The target is bovine RNA polymerase II subunit A C-terminal domain phosphatase SSU72 like protein 3, possibly just one domain of it, and the binder is a nanobody.

Target sequence: IPRLERLQECRDHFEVIFTCVESVYDRVVEELWVREQETFQPVHVINVDMADNAEDATLGSLIICELCERLQQAGNLEDSLVQVLLAAERKTGKSFLHTVCFY

Starting nanobody: QVQLQESGGGLVQPGGSLRLSCSASGSGFVFLLMGWYRQALGKQRELVANIRRNGKANYIDSVKGRFTISRDNAKNMVYLQMNSLKPEDTAVYFCNAVASSGDTPRNSHMYWGQGTQVTVSS

In silico complex, binder last:
């Protein structure tokens, strides 16, 4: 069964989209980039890859929750997002994908 | 390493004009989107205009017809011509870019300049 998931974890911001499979990430990014901008608001698409097993899915979900908390605590998302992602990469050993799109 | 540097801000009377410039540098980077945001005292930072590499520009409604964004891809420069300035245009204007190490946005990040003050007052 394909693992094509899109997760949005930030309660205070609809500007962040989390994906857990790179192919879903690629499709979301491609769709947003070809689309005409309507709101001119940035949206951050972040992929935290999760393998098809319960252990990795649990780890990925915890990582996303922590990322959402860190991003909500930052006073200015646009200034701090890259540093939050770098810190999470160092802590977890995972490599994240991140792209800024507009819709 | 991407660095953005703004210039052209200043004090101007209502109805006046200013031209903002921003130089983007970063070896091996492609600047997919360049633009300007502004932040008035006590307000949230807001988009003003952006422009894609192909020259397609977008503006918020309050500046349409008064502001013109343009870019020079060879020099990685973006410009904002601001005409018919109003007191409500008073803000710090930030150069902004979305850049990646390739022609696709698969792994791209948003970068900011230090900001340049624009003050419109009599």
């Amino acid at each position: 069964i394909p693992r094509l998931e899109r997760l949005q974890e930030c309660r205070d911001h609809f500007e962040v989209i989390f994906t857990c499979v790179e192919s879903v990430y690629d499709r979301v990014v491609e769709e947003l980039w070809v689309r005409e901008q309507e709101t001119f608001q940035p949206v951050h698409v972040i992929n935290v890859d999760m393998a098809d097993n319960a252990e990795d899915a649990t780890l990925g979900s915890l990582i996303i929750c922590e990322l959402c908390e860190r991003l909500q605590q930052a006073g200015n998302l646009e200034d701090s997002l890259v540093q939050v992602l770098l810190a999470a990469e160092r802590k977890t050993g995972k490599s994240f994908l991140h792209t800024v799109c507009f819709y | 390493q991407v660095q953005l540097q703004e210039s052209g801000g200043g004090l101007v009377q209502p109805g006046g004009s200013l031209r903002l410039s921003c130089s983007a540098s970063g070896s091996g980077f492609v600047f997919l989107l360049m633009g300007w945001y502004r932040q008035a005292l006590g307000k949230q930072r807001e988009l003003v205009a952006n422009i894609r590499r192909n020259g397609k520009a977008n503006y918020i409604d309050s500046v349409k017809g008064r502001f013109t964004i343009s870019r020079d891809n060879a020099k990685n420069m973006v410009y904002l011509q601001m005409n018919s300035l109003k007191p409500e245009d008073t803000a710090v204007y930030f150069c902004n870019a979305v850049a990646s190490s390739g022609d696709t946005p698969r792994n791209s990040h948003m970068y900011w300049g230090q900001g340049t003050q624009v003050t419109v007052s009599s």

The site spans helices (target residues within 22–33 and 78–85), strands (40–42 and 97–102) and a loop (36–39). Numbering runs sequentially along each chain, without an antibody scheme. All structures and binding outcomes here are computational estimates, and none has been measured. The starting nanobody, which has no reliable modelled pose, is the first running best.

## Round 1: position 50

What does Asn50 to Leu do in the binder's CDR2? Without a reliable pose, the polar Asn has no known partners.

Result: Computed binding is essentially unchanged. The placement remains uncertain with Leu, and the starting design stays the running best.

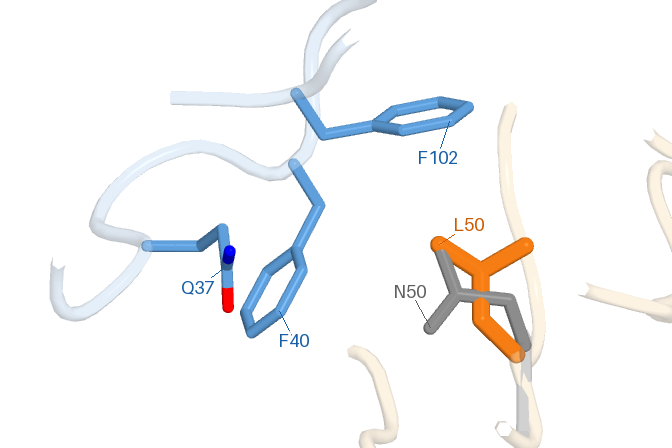
Asn50 to Leu near target Gln37, Phe40 and Phe102, with the old side chain gray, the new one orange and target residues blue. In every panel, a dashed line is a polar contact in that particular model; the text counts only contacts that most of the models share.

## Round 2: position 59

How does Tyr59 to Gln fare, trading a CDR2 ring with no established contacts for a flexible amide?

Result: The two designs are about level by the score. No dependable pose emerges, and Tyr stays.

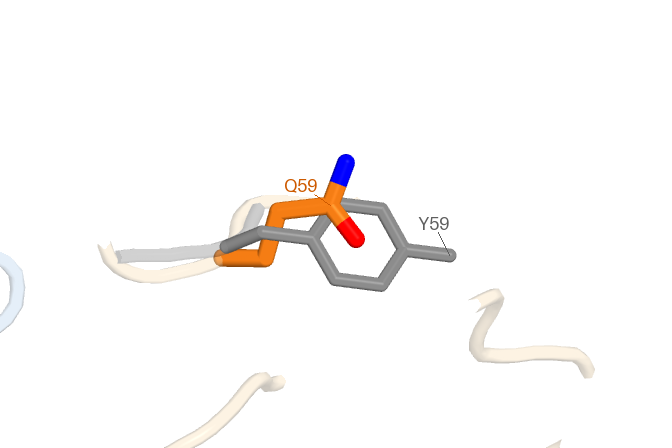
Tyr59 to Gln, with no target residue near enough to draw.

## Round 3: position 59

What about Tyr59 to Met, which gives the same unplaced residue a flexible, nonpolar side chain?

Result: The mutation is computed to be neutral and is dropped. With the pose still unsettled, neither substitution reveals a preference here.

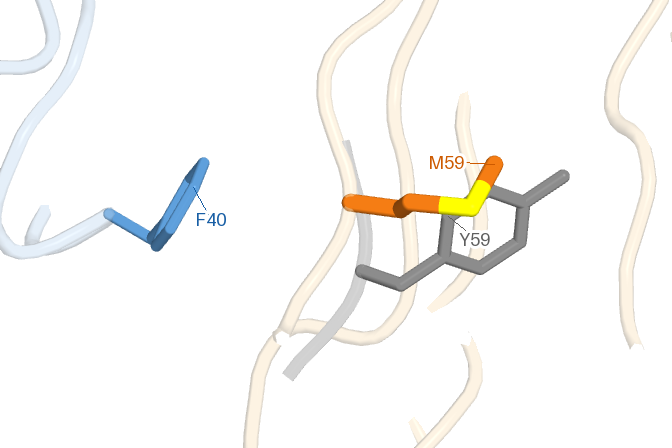
Tyr59 to Met near target Phe40.

## Round 4: position 109

What follows from His109 to Trp in CDR3? The His has no assignable contacts, and Trp is a larger, more hydrophobic aromatic.

Result: The modelled interface improves greatly, and this becomes the running best. A credible pose appears, with Trp109 against target Leu81, Val82, Leu85 and His98. Its broad indole probably anchors the loop by covering this largely nonpolar patch between helix and strand.

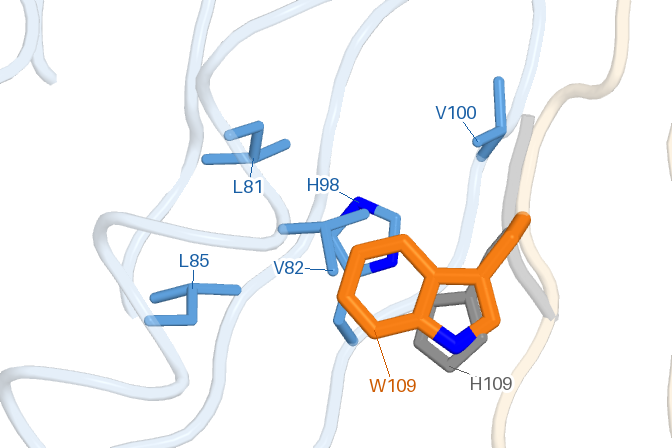
His109 to Trp beside target Leu81, Val82, Leu85, His98 and Val100.

## Round 5: positions 52, 102 and 107

How do Arg52 to Lys, Gly102 to Thr and Asn107 to Val work together? In CDR2, Arg52 lies against target Trp33 and hydrogen-bonds to its backbone. In CDR3, Gly102 has no lasting contact, while Asn107 rests on target Leu97 and bonds to the backbone of target His98.

Result: Computed binding goes up, and all three mutations are carried forward. Lys52 keeps the hydrogen bond but not the packing, Thr102 finds no steady partner, and Val107 only grazes target Tyr25, Leu97, His98 and Thr99.

Nearby, binder Pro105 gains packing on target Trp33, and the backbones of binder Pro105 and Ser108 gain hydrogen bonds to target Thr99. Ser108 gives up its packing on that Thr, as binder Arg106 does on target Glu22 and Leu97. The loop may sit better overall, but no single mutation can be credited.

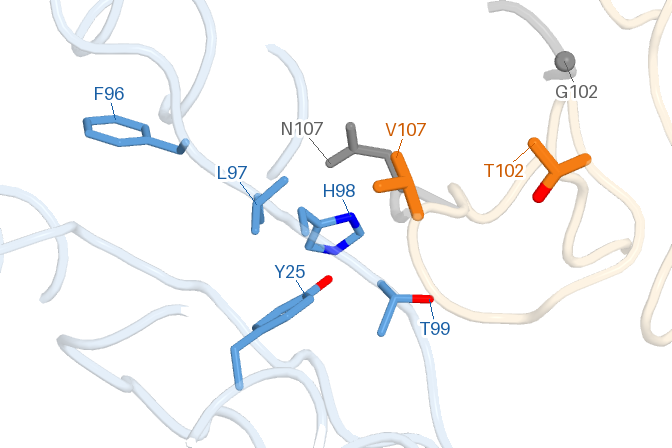
Asn107 to Val and Gly102 to Thr, with target Tyr25, Leu97, His98 and Thr99.

## Round 6: position 105

What happens with Pro105 to Val? This CDR3 proline rests on target Trp33, and its backbone hydrogen-bonds to target Thr99.

Result: The variant is inferior by the score, so Pro stays. Val105 holds no steady contact. Proline's ring restricts the backbone and may help position the loop in this particular design.

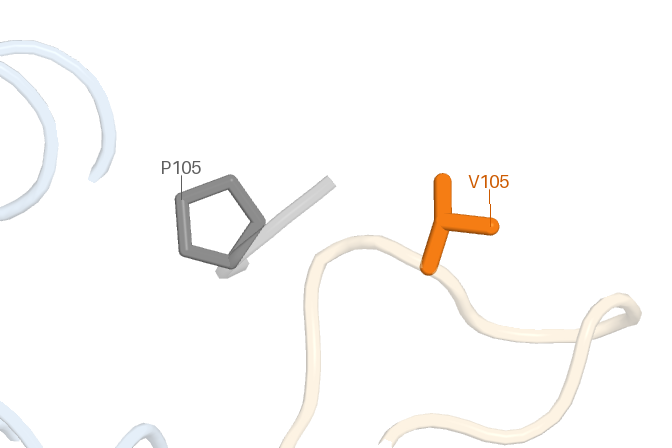
Pro105 to Val, with the old binder overlaid on the new pose and no target residue near enough to draw.

## Round 7: positions 32, 105 and 106

What comes of combining Leu32 to Ile, Pro105 to Gly and Arg106 to Phe? Leu32, in CDR1, joins Pro105 against target Trp33. Arg106 forms salt bridges with target Glu22 and Asp26, and its backbone bonds to target Tyr25.

Result: The modelled interface deteriorates sharply, leaving no reliable pose, and the set is discarded. Phe cannot pair with acidic residues, Gly loosens the loop and Ile branches differently from Leu. Any of these could contribute.

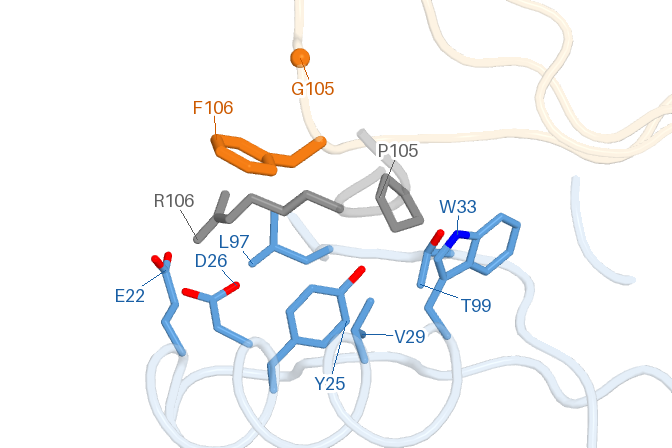
Arg106 to Phe and Pro105 to Gly, overlaid on the earlier pose near target Glu22, Tyr25, Asp26, Trp33 and Thr99.

## Round 8: position 98

What is the effect of Val98 to Gly? This CDR3 valine sits against Val100 and Phe102 on the target's strand.

Result: The mutation is expected to reduce affinity greatly, and Val is retained. Gly98 has no lasting contact. Removing the side chain probably leaves a hydrophobic gap, and may also make the base of the loop floppier.

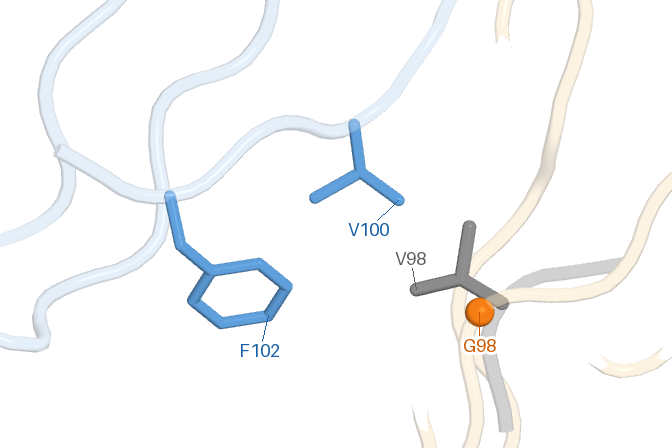
Val98 to Gly beside target Val100 and Phe102.

## Round 9: positions 33, 98 and 106

How does the binder respond to Leu33 to Trp, Val98 to Met and Arg106 to Met? Leu33, in CDR1, and Val98 both touch target Phe102, with Val98 also reaching target Val100. Arg106 pairs with the target's acidic helix.

Result: Computed binding goes down steeply and the pose becomes uncertain, so none is kept. Larger side chains may crowd target Phe102, and Met106 cannot form salt bridges, but these effects cannot be separated.

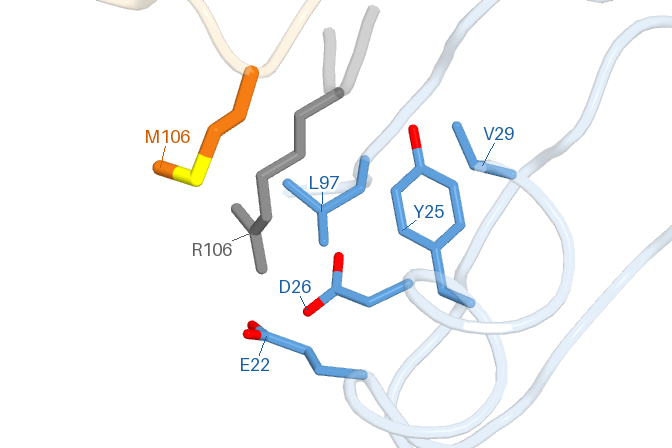
Arg106 to Met, overlaid on the earlier pose near target Glu22, Tyr25 and Asp26.

## Round 10: positions 107, 108 and 109

What do Val107 to Asn, Ser108 to Thr and Trp109 to Tyr do to CDR3? Val107 only brushes the target. Ser108 hydrogen-bonds along target His98, Thr99 and Val100, while Trp109 covers target Val82, Leu85 and His98.

Result: The combination is computed to be strongly unfavorable and is set aside. Asn107 regains its bond to the backbone of target His98, and Thr108 keeps part of the serine's network while packing on target Thr99. However, Tyr109 has no steady contact, and binder Met110 leaves target Pro42. The extra polar contact apparently cannot offset these losses, though the responsible mutation is uncertain.

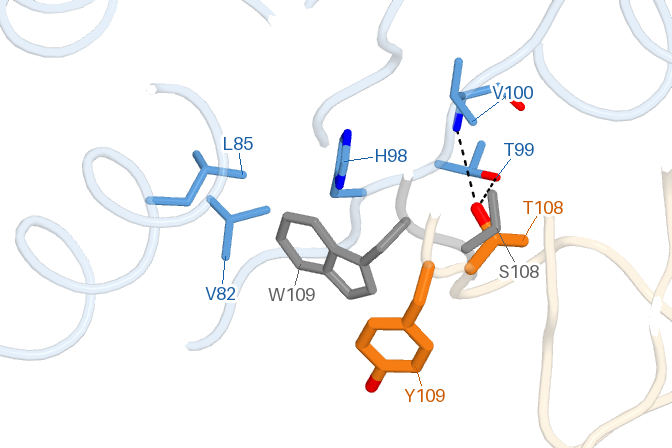
Ser108 to Thr and Trp109 to Tyr, with target Val82, Leu85, His98, Thr99 and Val100.

## Round 11: position 110

Where does Met110 to Gly lead? This CDR3 methionine lies across target Pro42, Val100 and Phe102.

Result: The design is far inferior by the score, and Met remains. Gly110 scarcely reaches target Val100, and the pose shifts. The long nonpolar side chain probably helps seat the binder on the strands.

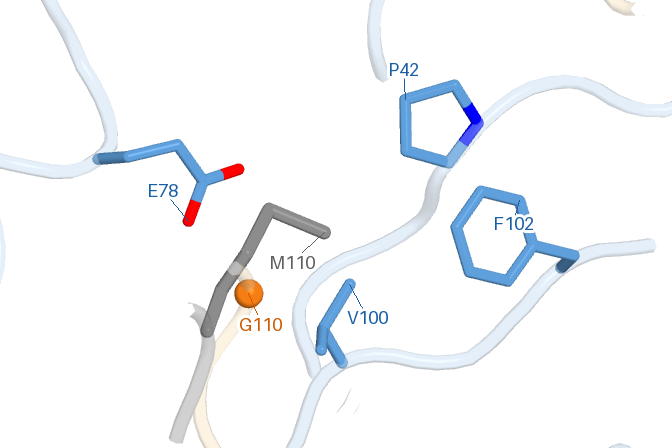
Met110 to Gly, with target Pro42, Glu78, Val100 and Phe102.

## Round 12: position 109

What does Trp109 to Tyr do alone? The indole contacts target Val82, Leu85 and His98.

Result: Computed binding goes down, though less than in round 10, and Trp stays. Tyr109 touches target Val82 and His98 but misses Leu85. Since His also fares worse than Trp, the patch seems to favor a broad hydrophobic surface over just any aromatic ring.

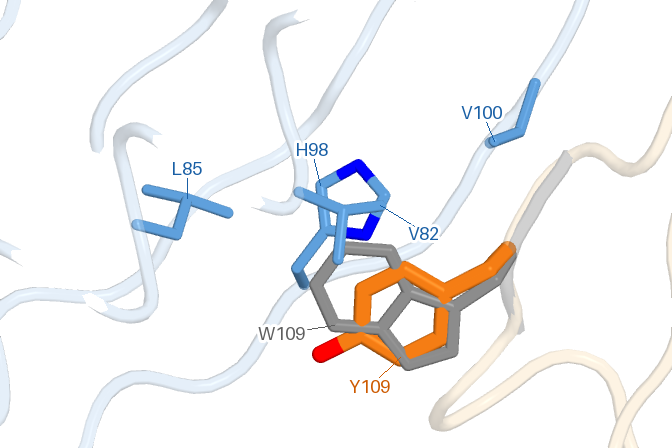
Trp109 to Tyr beside target Val82, Leu85, His98 and Val100.

## Round 13: position 107

How does Val107 to Tyr turn out? The valine makes only glancing contact with target Tyr25, Leu97, His98 and Thr99.

Result: The modelled interface deteriorates severely, and Val is kept. The Tyr variant has no trustworthy pose. Both Asn and Val permit one, so this spot may lack room for a bulky ring.

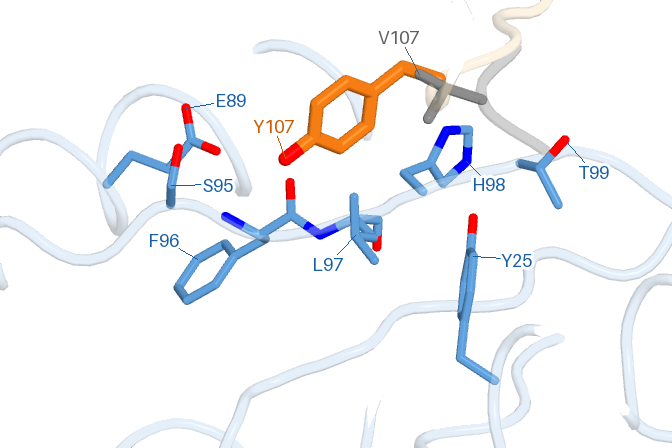
Val107 to Tyr, overlaid on the earlier pose near target Tyr25, Leu97, His98 and Thr99.

## Round 14: position 110

What about Met110 to His, which puts a polar ring where Met touches target Pro42, Val100 and Phe102?

Result: This is expected to reduce affinity markedly and is not adopted. His110 hydrogen-bonds to target Glu78 and packs on it and Val100, but loses Pro42 and Phe102. As with Gly, reduced nonpolar coverage is the likely cost, and the new bond does not appear to repay it.

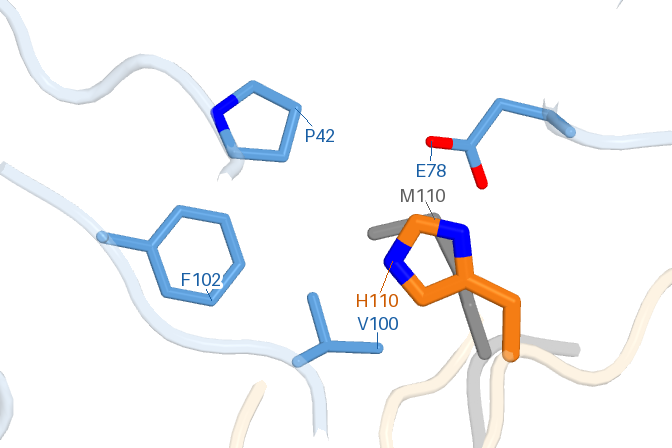
Met110 to His, with target Pro42, Glu78, Val100 and Phe102.

## Round 15: position 33

What does Leu33 to Met change? The branched CDR1 side chain rests on target Phe102, and Met is unbranched and more flexible.

Result: The variant is superior by the score and becomes the running best. Met33 still touches target Phe102, while binder Met110 no longer does. Met may fit the ring more comfortably, but the contacts alone do not explain the gain.

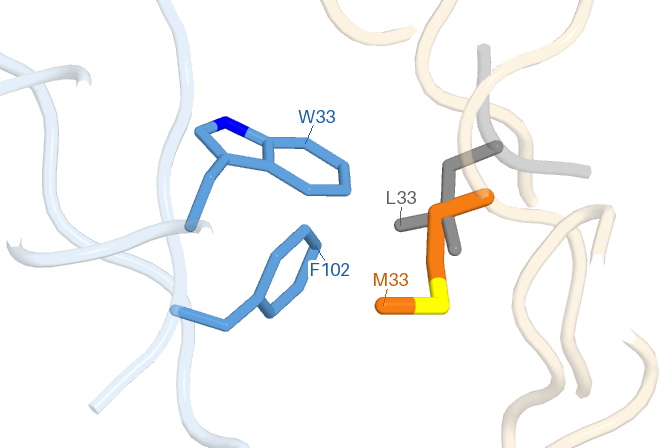
Leu33 to Met near target Trp33 and Phe102.

## Round 16: position 105

How does Pro105 to Val fare with binder Met33 in place? Pro105 now lies against target Val29 and Trp33, with its backbone bonded to target Thr99.

Result: Computed binding holds about steady, and the running best keeps Pro. Val105 preserves all these contacts, unlike in round 6. Any advantage of proline therefore seems to depend on the surrounding design.

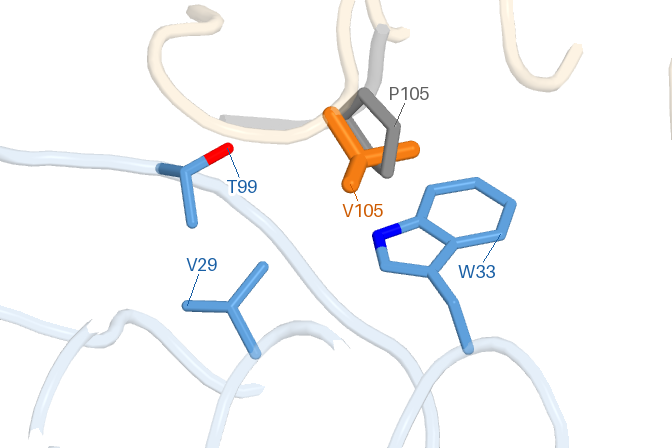
Pro105 to Val beside target Val29, Trp33 and Thr99.

## What the target wants

The overall best is the round 15 design, carrying Leu33 to Met, Arg52 to Lys, Gly102 to Thr, Asn107 to Val and His109 to Trp. It has a confident predicted interface and is far superior to the start by the score.

Final nanobody: QVQLQESGGGLVQPGGSLRLSCSASGSGFVFLMMGWYRQALGKQRELVANIKRNGKANYIDSVKGRFTISRDNAKNMVYLQMNSLKPEDTAVYFCNAVASSTDTPRVSWMYWGQGTQVTVSS

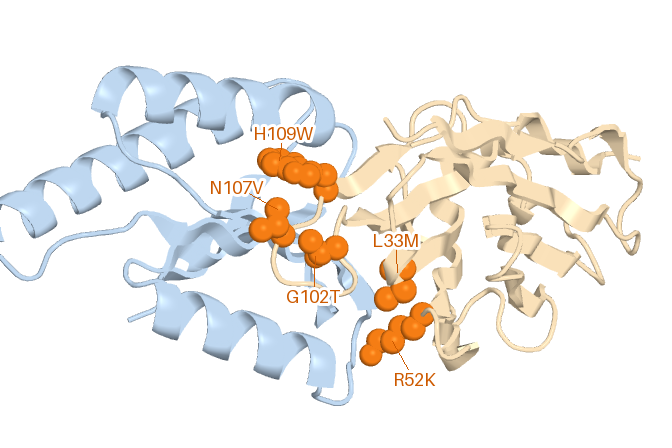
The final complex, with the target pale blue, the binder pale orange and side chains that differ from the start as orange spheres.

The predictions favor a hydrophobic interface built around CDR3: Trp109 on target Leu81, Val82, Leu85 and His98, Met110 on target Pro42 and Val100, and Val98 on target Val100 and Phe102. In CDR1, they prefer Met33 to Leu against that same Phe. Binder position 105 suits a compact nonpolar residue, with Pro the safer choice.

The favored design also keeps binder Ser108 hydrogen-bonded along target residues 98–100 and binder Arg106 paired with target Glu22 and Asp26, although neither is tested alone. Around the edges, binder Leu32 and Lys52 meet target Trp33, binder Leu47, Asn50 and Asn58 meet target Phe40, and framework Trp112 lies on target Glu78.

The predictions argue against Gly at binder positions 98 or 110, a smaller ring at 109, a bulky ring at 107, and trading the nonpolar packing at 110 for a hydrogen bond.